# Side-chain swaps in a minibinder against 1-phosphofructokinase

The target was 1-phosphofructokinase from Lactobacillales.

Target sequence: MKLESLDQIEKYARELLAKGAQNVIISMAGDGALLVTSEGAYFAKPIKGTVKNSVGAGDSMVAGFTGEFVKSKDAVEAFKWGVACGTATTFSDDLATAEFIKEIYEKVEVEKR

Starting binder sequence: HPPMNVIIINVDEIDEEGWLPVRVVRLEEEPDGIVRVEEYVGRFNVRTGELRLRLRRVSRERQ

Backbone model:
């Protein structure tokens, strides 16, 4: 298994879709994040900041994605909120505030591949 | 390199109590060109924000 490029990572995610996954999110820490669905692949550019605590970033990403998706049914918007929640957690000593999460959300840039 | 987290969410499977299944795969590169693969299965409650994960499998794969 090779996961050194976005193309290789996307291929891995599409294999998961073939096995029944609907939304595959790959967090690559300082290299950004990828969302892969049946609609396509979407890359979130890395956001600069000082890593203070990476514990719980994945949990925060799950919460942000699901919270938005349940409301809007828009996977790309859900992805942006998931990235924002995970990133904000990483940049915080303690729990990230809703205000800080919104600030990060406004900086999230997503490119369709 | 920091670990890569692969999060799998199928949102159409939310049950009447607010639980949806979640799978997380953590991929960590080891020095000898081996990738350690940790697979977690669990569920997330959309009403409470509670995430429950358990480790299901650990494997190692050559890159």
């Amino acid at each position: 298994m090779k996961l050194e490029s976005l193309d290789q990572i996307e291929k891995y995610a599409r294999e998961l879709l073939a096995k029944g996954a609907q939304n595959v999110i790959i967090s690559m820490a300082g290299d950004g994040a990828l969302l892969v669905t049946s609609e396509g692949a979407y890359f979130a550019k890395p956001i600069k900041g000082t890593v203070k605590n990476s514990v719980g970033a994945g949990d925060s990403m799950v919460a942000g994605f699901t919270g938005e998706f349940v409301k809007s049914k828009d996977a790309v918007e859900a992805f942006k909120w998931g990235v924002a929640c995970g990133t904000a957690t990483t940049f915080s000593d303690d729990l990230a505030t809703a205000e800080f999460i919104k600030e990060i959300y406004e900086k999230v840039e997503v490119e369709k591949r | 390199h920091p670990p890569m987290n692969v999060i799998i969410i199928n949102v159409d499977e939310i049950d009447e109590e607010g639980w949806l299944p979640v799978r997380v795969v953590r991929l960590e590169e080891e020095p000898d060109g081996i990738v350690r693969v940790e697979e977690y299965v669990g569920r997330f409650n959309v009403r409470t924000g509670e995430l429950r994960l358990r480790l299901r499998r650990v494997s190692r794969e050559r890159q």

All structures and changes in binding described here were computed predictions, not laboratory measurements.

## Design 1: M4→I and I9→Q

Both swaps lay in the binder's first strand. M4 rested against target L3, I9 and M28, while the binder's own I9 hydrogen-bonded through its backbone to target N23 and touched helix residues V62, F65 and T66.

The design ranked worse than the start. The binder docked differently, with I4 bonded to the backbone of target Q22, and Q9 bonded to target S27 beside G58. Polar glutamine may have suited the largely hydrophobic helix face poorly.

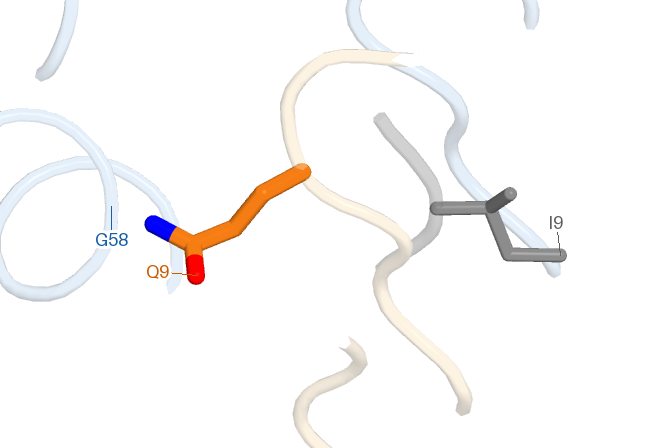
I9→Q near target G58, with the old binder overlaid on the new pose, the old side chain gray, the new one orange and target residues blue. Dashes in these pictures mark polar contacts in a single prediction; the text follows the consensus of the predictions, so the two can differ.

## Design 2: V6→R and V25→M

In the binder's first strand, V6 contacted target Y12 and I26; in its second, V25 grazed that same tyrosine. The modelled interaction became far weaker. In a rearranged complex, R6 met target N23 and F65, and M25 met target V62. A long, charged arginine probably fitted badly in valine's nonpolar site, though the methionine could share the blame.

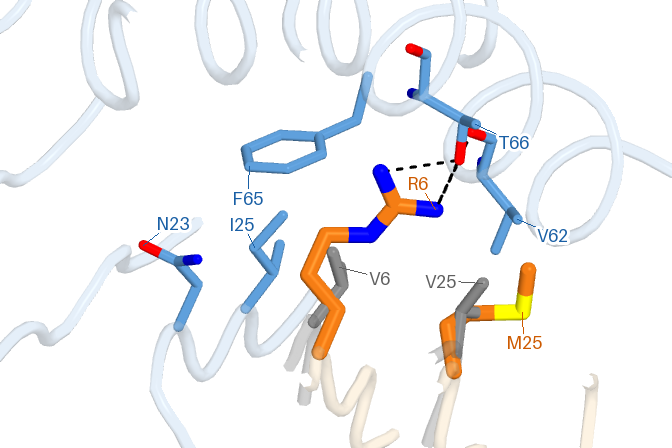
V6→R and V25→M with target N23, V62 and F65, the old binder overlaid on the new pose.

## Design 3: I9→P and G33→D

Binder I9 linked target N23 with the helix face, whereas G33, in the binder's third strand, had no lasting target contact. The ranking hardly moved, and neither swap was kept.

P9 still touched target F65 but lost the bonds to N23, consistent with proline's lack of a backbone NH. D33 found no steady partner. Binder I8 and N10 shed contacts, while L27 and Q63 gained target Y12 and K2, respectively, which may have compensated.

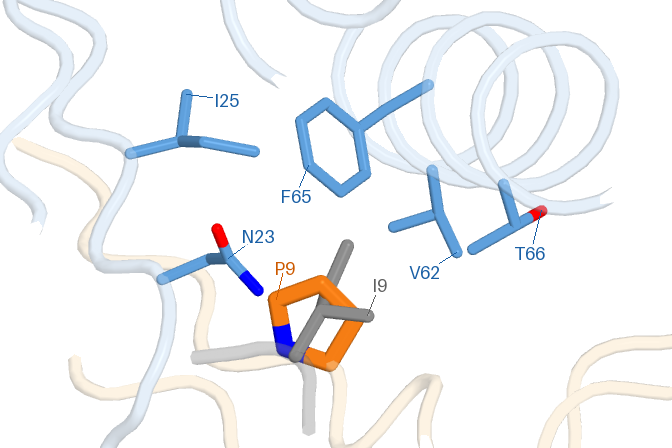
I9→P with target N23, V62, F65 and T66.

## Design 4: I9→Q and V11→P

Here the swap at helix-facing binder I9 was paired with one at V11, a loop residue lying against target F69. The result was far inferior by the score. P11 retained that contact, but Q9 only brushed target G20 and Q22, having lost both the helix packing and the N23 bonds. This again suggested that position 9 preferred a nonpolar residue, although glutamine was never tested alone.

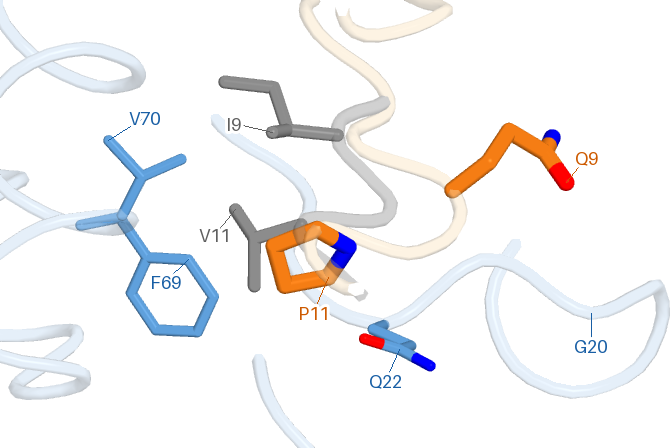
I9→Q and V11→P with target G20, Q22 and F69, the old binder overlaid on the new pose.

## Design 5: V46→L

Binder loop residue V46 only just reached target V70. Leucine ranked about the same and was not adopted. Its longer side chain settled against target T66 and V70, so extra contact did not guarantee a predicted gain.

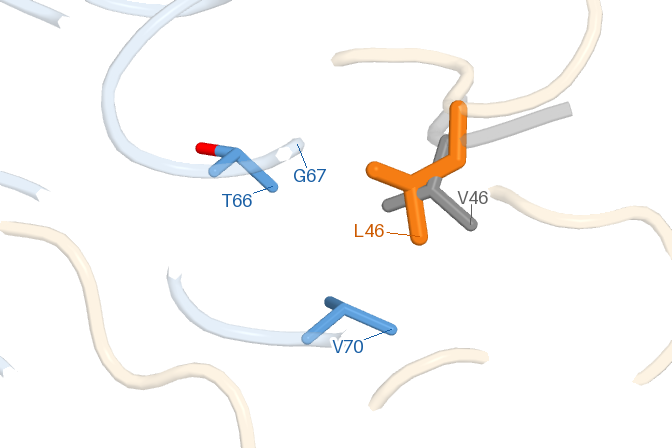
V46→L with target T66, G67 and V70.

## Design 6: V6→E and I14→V

Binder V6 sat against target Y12 and I26, and loop residue I14 skimmed target V70. This pair was expected to hurt binding greatly. The binder changed position, putting E6 by target A21 and N23, and V14 by target M1 and L3. The cost of burying a charge at position 6 was a plausible cause.

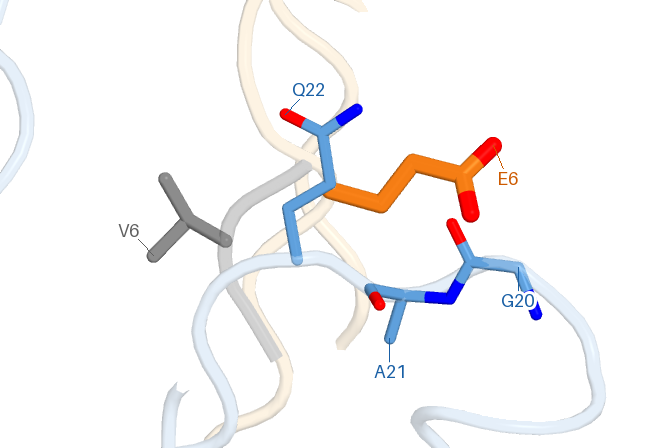
V6→E with target G20, A21 and Q22, the old binder overlaid on the new pose.

## Design 7: M4→I

Binder M4, which leaned on target L3, I9 and M28, was now changed alone. The modelled interaction was essentially unchanged, and methionine stayed. Isoleucine touched the same patch more lightly. Its neutrality pointed to glutamine, or the combination, as the problem in design 1.

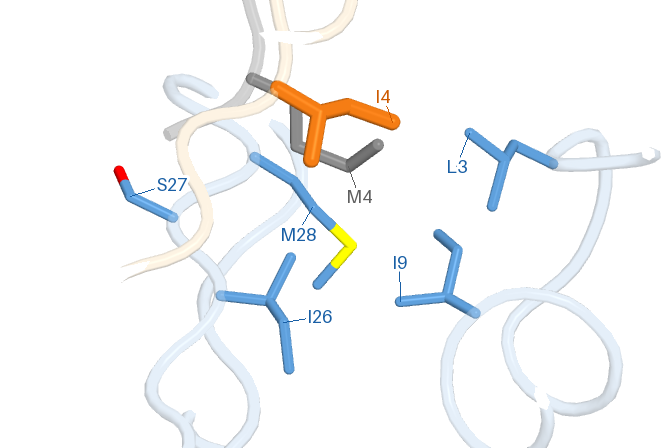
M4→I with target L3, I9, I26 and M28.

## Design 8: I14→V and V22→L

The binder's I14 and second-strand V22 made glancing contact with target V70 and V62, respectively. The design ranked level with the start and was set aside. V14 had no persistent contact, and L22 still only grazed target V62. These conservative swaps at the margins apparently mattered little, which further implicated glutamate in design 6.

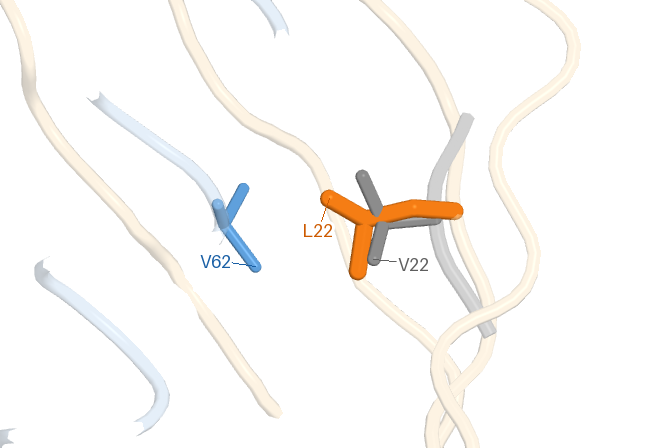
V22→L with target V62.

## Design 9: V6→K and N10→E

Binder V6 contacted target Y12 and I26, while loop residue N10 hydrogen-bonded to the backbone of target G20 and Q22. The modelled interaction weakened. The strand paired at a different place, K6 bonding with target Q22 and N23, and E10 with target I25 and S27. Every design with a charge at position 6 had now docked differently, suggesting a need for hydrophobicity there, though each carried a second swap.

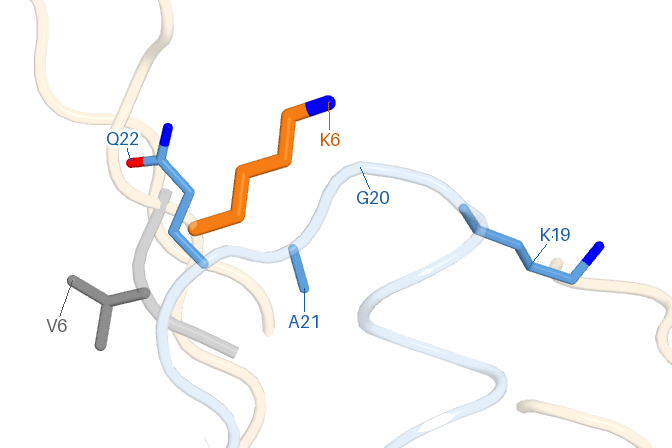
V6→K with target K19, G20, A21 and Q22, the old binder overlaid on the new pose.

## Design 10: N5→I and I7→V

In the binder's first strand, N5 and I7 formed backbone hydrogen bonds with target S27 and I25, respectively, and I7 also touched target M61 and V62. This design ranked better and became the best design so far.

Both backbone pairings persisted, and V7 lay against target V62, while binder M4 lost target M28. The contacts did not explain the gain. One possibility was that isoleucine, which favors strand geometry more than asparagine does, steadied the pairing.

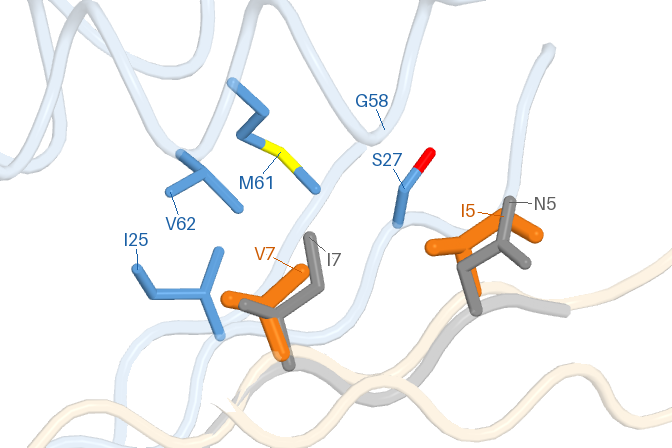
N5→I and I7→V with target I25, S27, M61 and V62.

## Design 11: M4→Y and V6→M

In the best design so far, M4 touched target L3, I9 and I26, and V6 touched target Y12 and I26. Enlarging both proved far inferior by the score. Y4 gained a hydrogen bond to target D31 and M6 reached target V24, but binder I9 lost target V62, and binder R62 lost its backbone bond to target M1. The added bulk may have disturbed the fit elsewhere.

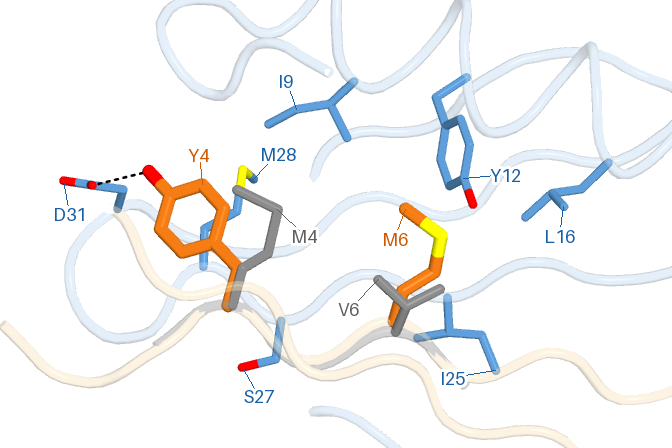
M4→Y and V6→M with target I9, Y12, M28 and D31.

## Design 12: I5→N

Binder I5, paired with the backbone of target S27, reverted to asparagine while V7 remained. The reversal was expected to hurt binding, so I5 stayed. N5 made the same backbone bond, and binder M4 regained target M28. This isolated a benefit of isoleucine, plausibly from its strand preference.

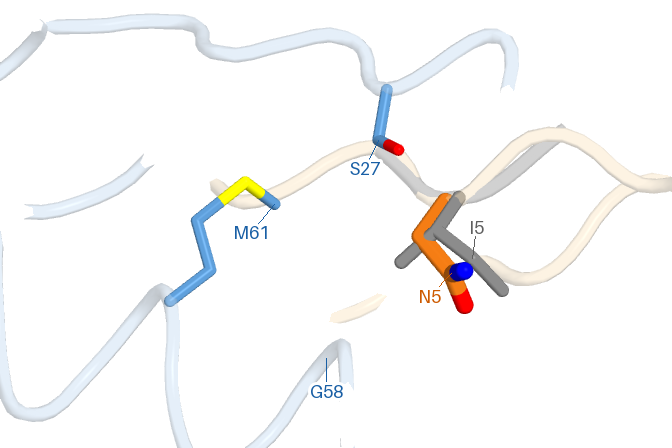
I5→N with target S27, G58 and M61.

## Design 13: I14→P

I14, in the loop after the binder's first strand, had only light contact with target V70. With proline the modelled interaction grew stronger, and the swap was carried forward.

P14 nestled against target V70, and binder D12 gained contact with target F69 and a hydrogen bond to K73. Binder M4 recovered target M28, although binder V6, I8 and I9 lost some packing. Proline's ring restricts the backbone and may have held the loop in a shape suited to the helix end.

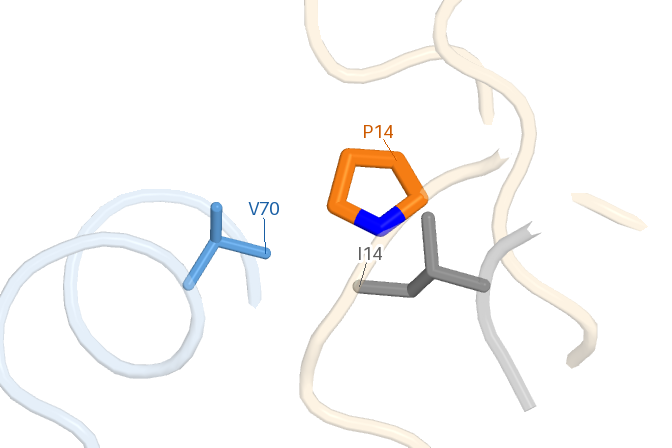
I14→P with target V70.

## Design 14: V7→I and I9→V

Binder V7 now contacted target M61 and V62, and binder I9 contacted target F65 and F69. The pair was superior by the score, giving a new best design so far.

I7 added side-chain contact with target I25, while V9 preserved the aromatic contacts and the bonds to target N23. Binder L20 gained target T66 and V70, and binder V46 also reached T66. Redistributing bulk may have seated the binder more snugly on the helix, but neither swap could be credited alone.

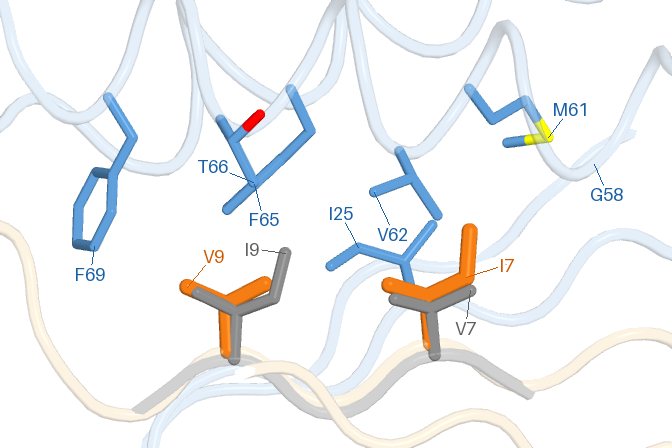
V7→I and I9→V with target I25, M61, V62, F65 and F69.

## Design 15: P14→E

Binder P14, resting on target V70, was replaced with glutamate. The design ranked far worse than the best design so far. The binder adopted another pose, with E14 near the likewise negative target E4. Losing proline's rigidity and nonpolar contact while adding a charge probably disfavored the earlier arrangement.

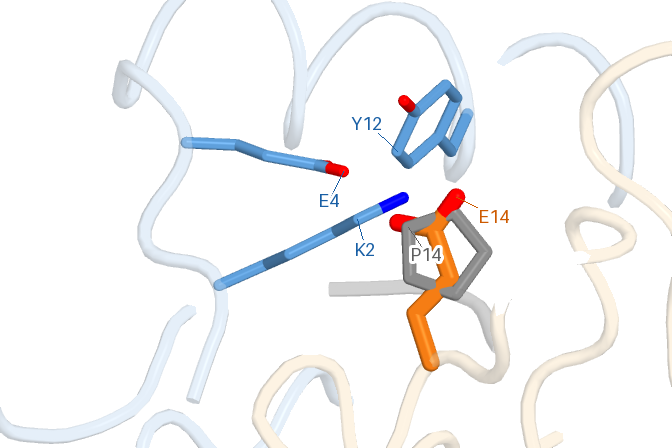
P14→E with target K2, E4 and Y12, the old binder overlaid on the new pose.

## Design 16: I7→F and I8→Q

Binder I7 fitted against target I25, M61 and V62, and its neighbor I8 touched target A21. The swaps left the modelled interaction much weaker and were dropped. F7 additionally reached target F65 and Q8 still touched target A21, but binder V46 lost target T66. The contacts left the cause unclear; crowding by the ring or glutamine's polarity could have contributed.

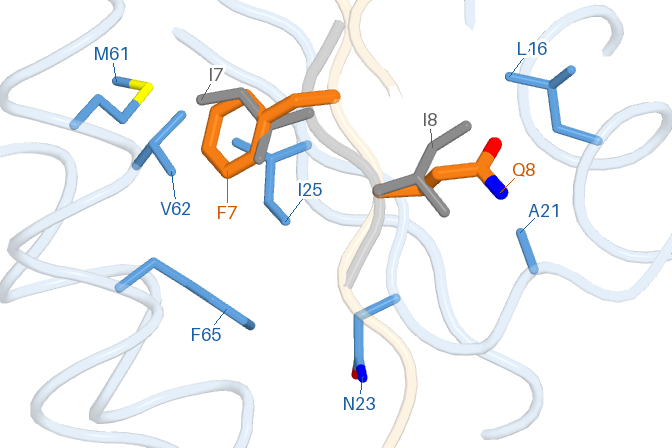
I7→F and I8→Q with target A21, I25, M61, V62 and F65.

## The resulting binder and the target's preferences

Design 14 was the best overall, ranking far better than the start, with a confidently predicted interface. Its net swaps were N5→I, I9→V and I14→P, position 7 having returned to isoleucine.

Final binder sequence: HPPMIVIIVNVDEPDEEGWLPVRVVRLEEEPDGIVRVEEYVGRFNVRTGELRLRLRRVSRERQ

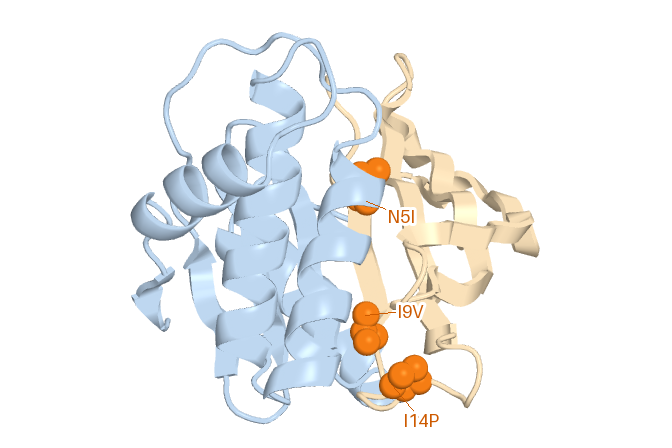
The final complex, with the target pale blue, the binder pale orange and side chains that differ from the start as orange spheres.

The predictions favored a first strand whose backbone, at binder positions 5, 7 and 9, paired with target S27, I25 and N23. Isoleucine at 5 and 7 with valine at 9 ranked best, the latter two also contacting the target helix. Methionine or isoleucine suited position 4, and valine remained the best choice at 6.

Beyond the strand, they favored proline at 14 against target V70, in a loop where binder D12 and E13 formed salt bridges with target K73. Binder L20, F44, V46 and L51 covered more of the helix, and binder R62 paired with target M1.

The changes to avoid, by these predictions, were charge at binder positions 6 or 14, glutamine at 8 or 9, and greater bulk at 4, 6 or 7. Except at position 14, those warnings rested on paired swaps and were therefore less certain.